The surface this binder covers is a mostly helical stretch of a DinB-like domain-containing protein from Bacillus manliponensis, where aromatic and aliphatic side chains lie among histidines and charged residues. Every structure and binding outcome here is a computational prediction, and none comes from an assay.

Target sequence: MLKEKEEIVTHHLEAINWVYALRTLTEEQWRQPLQKEKWSTSEIIGHLICWDQFVLRKRIPYFFTNESMPSSPDAKIVNDEAAAKTRQSEQIATITEFVETRRQLLDALYEIDRDLWLQDILVGTKRLTLYEYFLGLAKHDRHHFEQIVSKITNGGFIGK

Starting binder: MKPLTPKQQEFLRQLYRRLRSIPPEDEEARRDLESFIRFFQYTAQNADDDDDDDDDEEFAAILF

This is the structural model for those sequences.
Amino acid sequence: MLKEKEEIVTHHLEAINWVYALRTLTEEQWRQPLQKEKWSTSEIIGHLICWDQFVLRKRIPYFFTNESMPSSPDAKIVNDEAAAKTRQSEQIATITEFVETRRQLLDALYEIDRDLWLQDILVGTKRLTLYEYFLGLAKHDRHHFEQIVSKITNGGFIGK
Amino acid sequence: MKPLTPKQQEFLRQLYRRLRSIPPEDEEARRDLESFIRFFQYTAQNADDDDDDDDDEEFAAILF
């Protein structure tokens, strides 16, 4: 497997395992805002679900086709709706949905021919390789995972 | 790779103590904690020094 593809696939496999382990958080840990007026762990995971679904439905099917790529939605609206939905969902339900959605994303990535990973795509007005696109998504994951890890570390949490 | 801070080192020691306390037959609990430890080390050692807590809008503008 191409090294670039392998790197992206490995990231998502590890993310799935790690987010699944968050089921060991107490309800309080899961729902407590990371800082005053910031998202909780639950809301962070919930918004990742929605963006995974967007990428699966509105980005991947349009790469390397003649079809017009759909416009980006308003990120604040998407994020606010995802947070609201997540506040009304059970912890295990949200985690299960993340795992299922990210596994679908992973399956879609496996199907992308190795030769396409270093090819250019156009997202809006930005030209980048497919690999660079998914590196950006991985950086987005790591940014949020670092926020969660920092909260857990400072709180002295030990999982199950 | 960034070295772990003293606080992160102590947290990692707590995680390993917890891992040793899990019964060997509870394979799921052991795998979960091992995955957590591996990812904790990955995120702590690869932390982006210029990350900002409120930059999700910037990611969205670039990626989605």

The binder is a 64-residue miniprotein with three helices and an aspartate-rich loop between the second and third. Each mutant is made from and compared with the parent, meaning the best design so far.

Q: What happens to predicted binding in the R18L+T43S+A47Y mutant?

A: It likely goes down, and the starting design remains the parent. In the parent, binder R18 on the first helix only grazes the target, while T43 on the second helix and A47 in the loop rest against target E146. The mutant cannot be placed reliably, so its contacts are unknown. Tyrosine may be too bulky there, or serine too small, but the mutations are not separated.

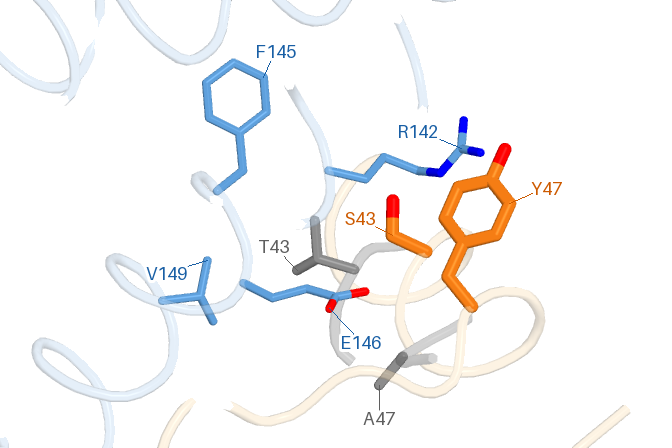
A47Y and T43S are laid onto the parent's pose near target F145, E146 and V149, with old side chains gray, new ones orange and target residues blue. These views use one predicted model apiece and draw its polar contacts as dashes; some don't hold up in repeat predictions, and the text doesn't count them.

Q: Is predicted binding lower or higher after F11S+D32Q?

A: Lower, so the parent stays. Binder F11, on the first helix, lies against target I152, T153 and F157, and D32, on the second, forms a salt bridge with target R23. No dependable arrangement emerges for the mutant. Serine gives up a hydrophobic ring and glutamine gives up a charge, and either loss could matter.

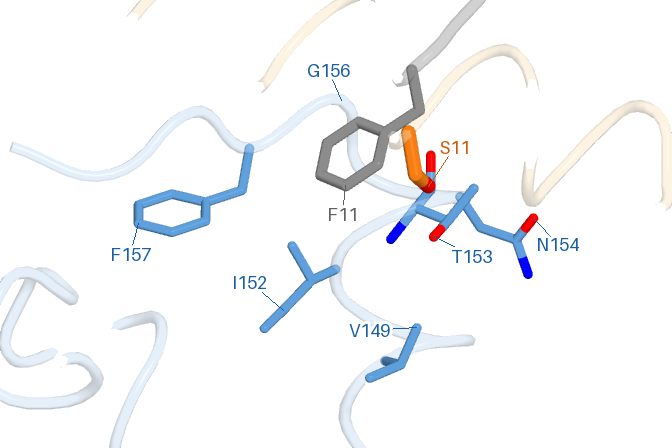
F11S is laid onto the parent's pose beside target I152, T153 and F157.

Q: Does F39L+F40L leave the binder better or worse than the parent at binding the target?

A: Neither; predicted binding looks about equal, and the mutations are not kept. On the second helix, binder F39 contacts target E14, W18 and F145, whereas L39 contacts N17 and W18. L40 keeps the phenylalanine's contact with target V149 and adds I152. Binder T43 gains a hydrogen bond to target W18, while salt bridges to target R23 and K139 are lost. Neither aromatic ring appears essential.

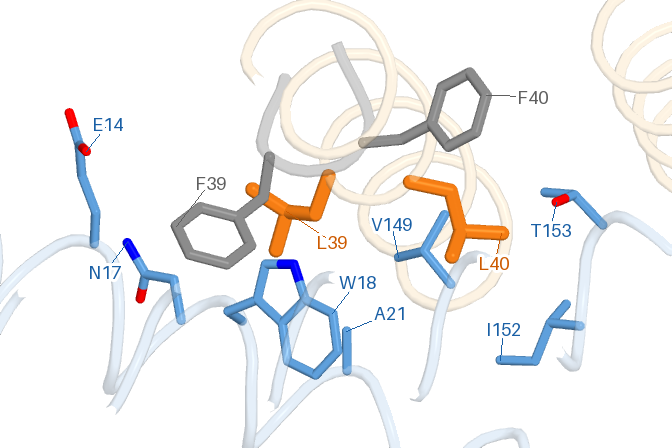
F39L and F40L are shown with target N17, W18, V149 and I152.

Q: How does predicted binding respond to F36D+L63W?

A: It likely falls, and the parent is unchanged. Binder F36, on the second helix, covers target W18 and I152. L63, on the third, sits against target L137 and H140 and makes a backbone hydrogen bond to Y133. The mutant's position is uncertain. A charge in a hydrophobic contact could be costly, as could crowding by tryptophan.

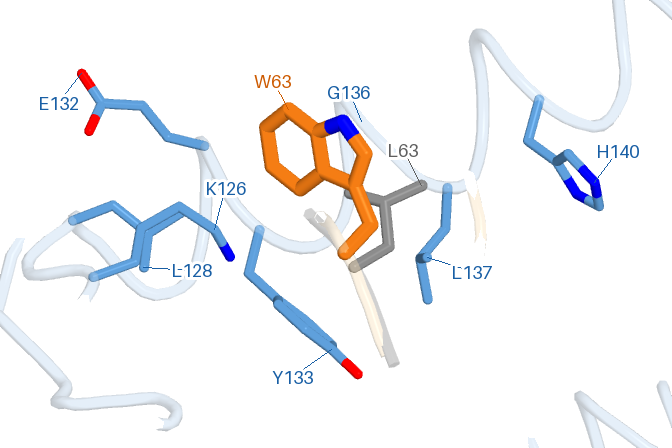
L63W is shown near target Y133, L137 and H140.

Q: Is binding expected to be lower or higher after K7D+F39V+F59Y?

A: Much higher, and this mutant becomes the parent. On the first helix, binder K7 hydrogen-bonds to target N154, whereas D7 only brushes T153. V39 retains just the target W18 contact, and Y59, on the third helix, meets target K139, H140 and H143 as phenylalanine does. Binder F36 moves from target W18 to T24 and L25, and T43 gains a hydrogen bond to W18. The smaller valine may let the second helix settle differently, but similar changes around W18 accompany F39L+F40L without benefit, so the contacts do not explain the size of the gain.

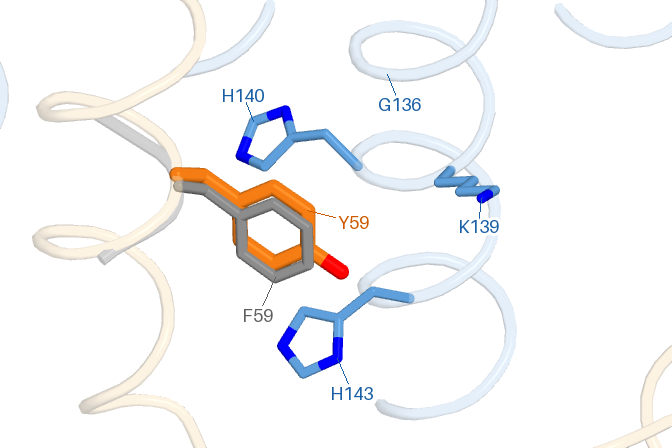
F59Y is shown with target K139, H140 and H143.

Q: Does D48S+D52L make predicted binding better or worse than the parent's?

A: Better, and both loop mutations are carried forward. Binder D48 makes a backbone hydrogen bond to target E146 but holds its own negative charge close to that glutamate. S48 keeps the bond and adds one from its side chain. D52 hardly reaches target H143, whereas L52 lies against E146 and makes a backbone hydrogen bond to Q147. Relieved repulsion and closer packing may both contribute.

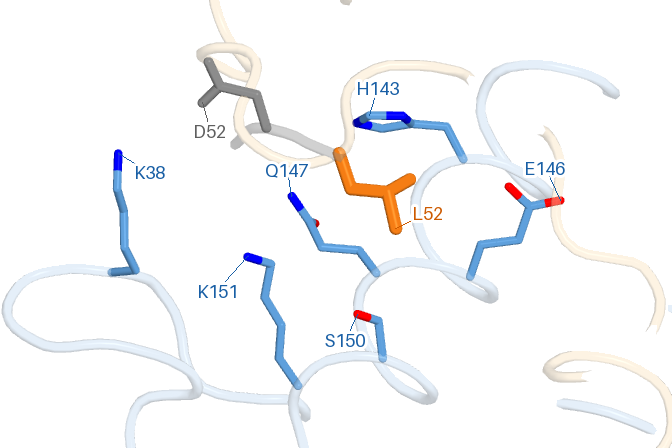
D52L is shown with target H143, E146 and Q147.

Q: What happens to predicted binding with F11L alone?

A: It likely goes down, so F11 stays. In this parent, binder F11 contacts target I152 and T153, while L11 turns to F157 and I158 instead. Since this is the only mutation, the loss belongs to position 11. Hydrophobicity alone seems insufficient, and the ring probably fits this patch better, which is also consistent with the F11S+D32Q result.

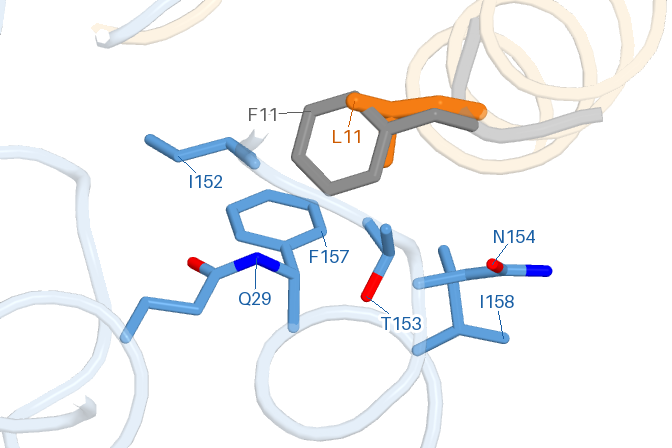
F11L is shown with target I152, T153, F157 and I158.

Q: Is predicted binding lower or higher after S35N?

A: Higher, and N35 joins the parent. Binder S35, on the second helix, makes only glancing contact with target A21. Asparagine reaches farther and hydrogen-bonds to target N17. Amides pair well because each can donate and accept, and this bond probably accounts for the gain, despite lost contacts with target F157 and K126 elsewhere.

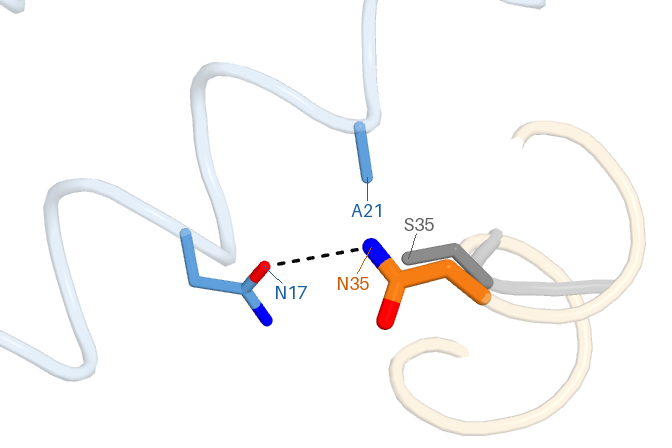
S35N is shown with target N17 and A21.

Q: Is N35R+A60Y predicted to bind better or worse than the parent?

A: Worse, and neither mutation is kept. Binder R35 loses the hydrogen bond to target N17 and only skims the surface. On the third helix, A60 touches target W51, while Y60 also reaches A75 and hydrogen-bonds to N79. Meanwhile, binder D56 loses contact with target W39 and the loop's bonds rearrange. The missing N17 bond may outweigh the tyrosine's gains, or the ring may disturb its neighbours.

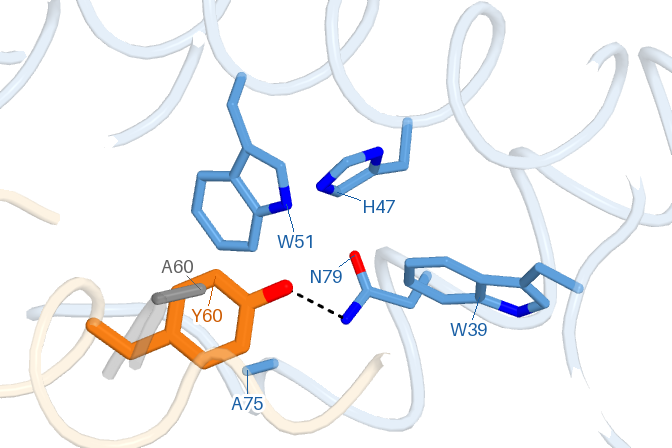
A60Y is shown with target W51, A75 and N79.

Q: What happens to predicted binding in the N35S+D56F+F64I mutant?

A: It likely drops, leaving the parent in place. Returning to serine forfeits the bond to target N17. Binder D56, on the third helix, sits against target W39 and hydrogen-bonds to H47, H140 and H144. F56 cannot make these bonds and lies against target K139, H140 and H143. At the binder's end, I64 keeps target W51, F54 and L137 but loses the phenylalanine's contacts with V55 and H140. All three mutations remove something plausibly useful.

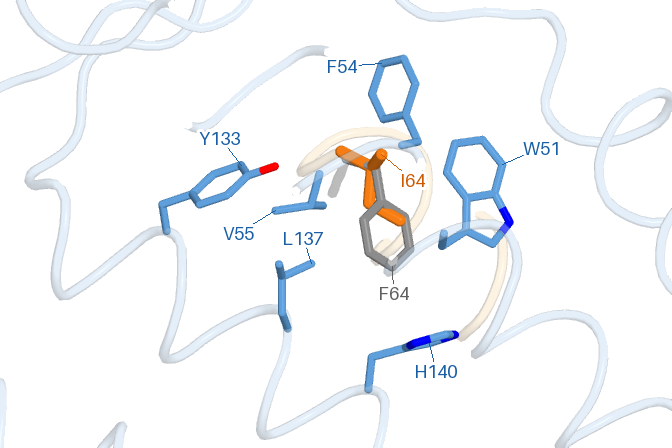
F64I is shown with target W51, F54, V55, L137 and H140.

Q: Is predicted binding lower or higher after F11L+R18H+D56I?

A: Far lower, and the mutant is discarded. It has no reliable modelled position, so only the parent's contacts offer clues. Binder F11 rests on target I152 and T153, R18 hydrogen-bonds to the backbone of target T24, and D56 engages the histidines. F11L is already unfavorable alone. Histidine's shorter reach and isoleucine's lack of a polar group may deepen the loss.

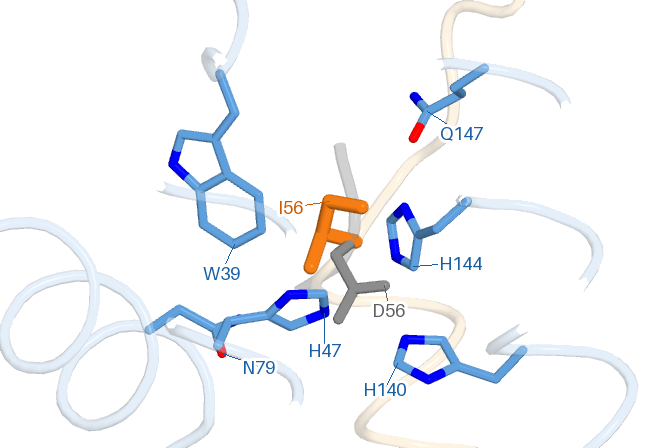
D56I is shown near target H47, H140 and H144.

Q: Does I62R+F64Y leave predicted binding better or worse than the parent's?

A: Neither; it looks about equal, and the parent is retained. Binder I62, on the third helix, scarcely meets target K126, while R62 makes a backbone hydrogen bond to it. Y64 preserves the phenylalanine's contacts with target W51, F54, V55, L137 and H140, and its backbone bond to R59. It adds hydrogen bonds to target Y133 and H140. These bring no clear gain, perhaps because polar groups must shed water to form them.

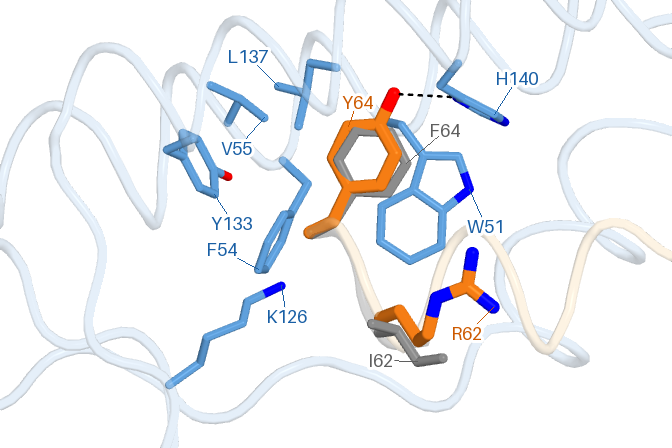
F64Y and I62R are shown with target W51, F54, K126, Y133 and H140.

Q: What does L52T+I62Y+F64D do to predicted binding?

A: It likely goes down sharply, so the parent stands. The binder sits differently on the target. T52 gives up the leucine's contacts with target E146 and Q147. D64 leaves the hydrophobic pocket for a salt bridge with target R59 and bonds to S72, while Y62 takes over target W51, V55, L137 and H140. Binder S48 also loses its side-chain bond to target E146. Refilling the pocket from another position apparently does not make up for the disruption.

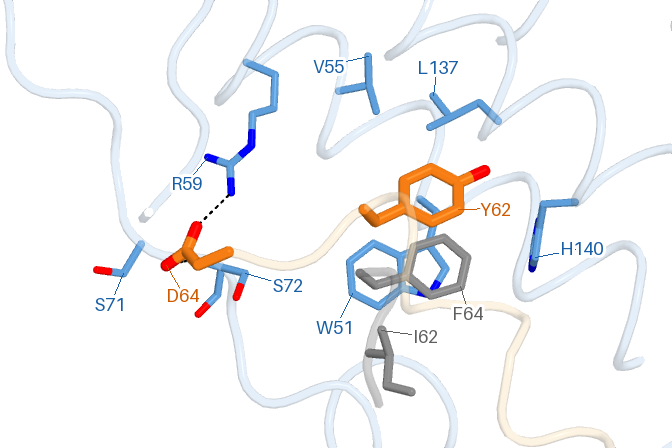
F64D and I62Y are shown near target W51, R59, S72 and L137, with the old binder laid onto the new pose.

Q: Is binding expected to be lower or higher after D32M+N35I?

A: Lower, and both mutations are dropped. Binder M32 still lies against target R23 but cannot form the aspartate's salt bridge. I35 loses the hydrogen bond to target N17 and just brushes A21. This part of the target seems to prefer polar partners, though the cost of each mutation is unknown.

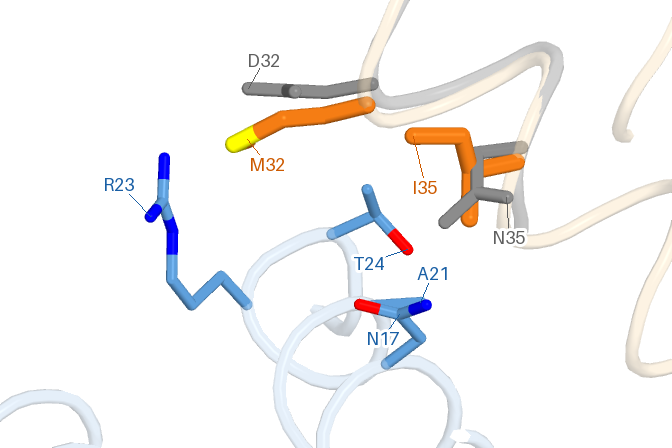
D32M and N35I are shown with target N17, A21 and R23.

Q: Is F36D+D56Q predicted to bind better or worse than the parent?

A: Much worse, so the parent is kept. Binder D36 retains the phenylalanine's contacts with target A21 and T24 and gains a salt bridge to R23, but loses L25. Q56 still touches target W39 and H144, yet makes none of the aspartate's hydrogen bonds to the histidines. Polarity alone may not suffice at position 56, although F36D, present in another weaker mutant, could share the blame.

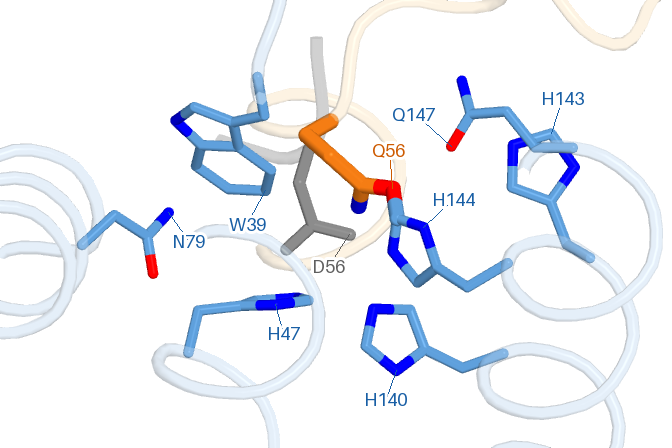
D56Q is shown with target W39, H47, H140 and H144.

Q: What happens to predicted binding in the F40V+A60I mutant?

A: It likely goes up, and this becomes the parent. Binder V40 only grazes target V149 and T153, where phenylalanine sits firmly against V149. I60 keeps the alanine's contact with target W51 and extends to A75. On the first helix, binder D7 gains a hydrogen bond to the backbone of target G155, and Q8 meets T153. Isoleucine may fill spare room while valine lets the first helix move closer, but neither is tested alone.

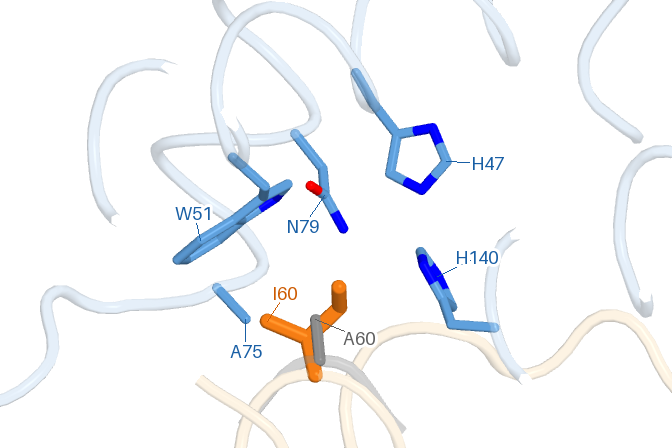
A60I is shown with target W51 and A75.

The best design overall carries K7D+S35N+F39V+F40V+D48S+D52L+F59Y+A60I. It is predicted to bind far better than the starting design, with a confidently modelled interface.

Final binder: MKPLTPDQQEFLRQLYRRLRSIPPEDEEARRDLENFIRVVQYTAQNASDDDLDDDDEEYIAILF

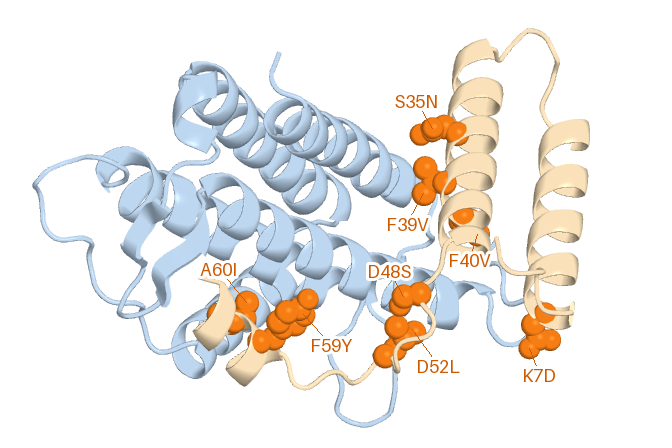
The final complex shows the target in pale blue, the binder in pale orange and the side chains changed from the start as orange spheres.

The predictions favor a binder that combines hydrophobic packing with well-placed polar groups. The clearest evidence, from single mutations, supports phenylalanine at binder position 11 against target I152 and T153, and asparagine at 35 facing target N17. Combined mutations suggest keeping aspartate at 56 for target H47, H140 and H144, aspartate at 32 for target R23, and phenylalanine at 36 against target A21, T24 and L25. Position 64 appears to need an aromatic ring, phenylalanine or tyrosine, in the pocket around target W51, V55 and L137.

The favored combinations also place valines at binder positions 39 and 40, tyrosine at 59, isoleucine at 60 beside target W51 and A75, and uncharged serine and leucine at 48 and 52 beside target E146. The predictions argue against an aspartate close to that glutamate, a charge in place of the rings at 36 or 64, a smaller side chain at 11, and replacing the polar residues that pair with target N17, R23 and the histidine cluster.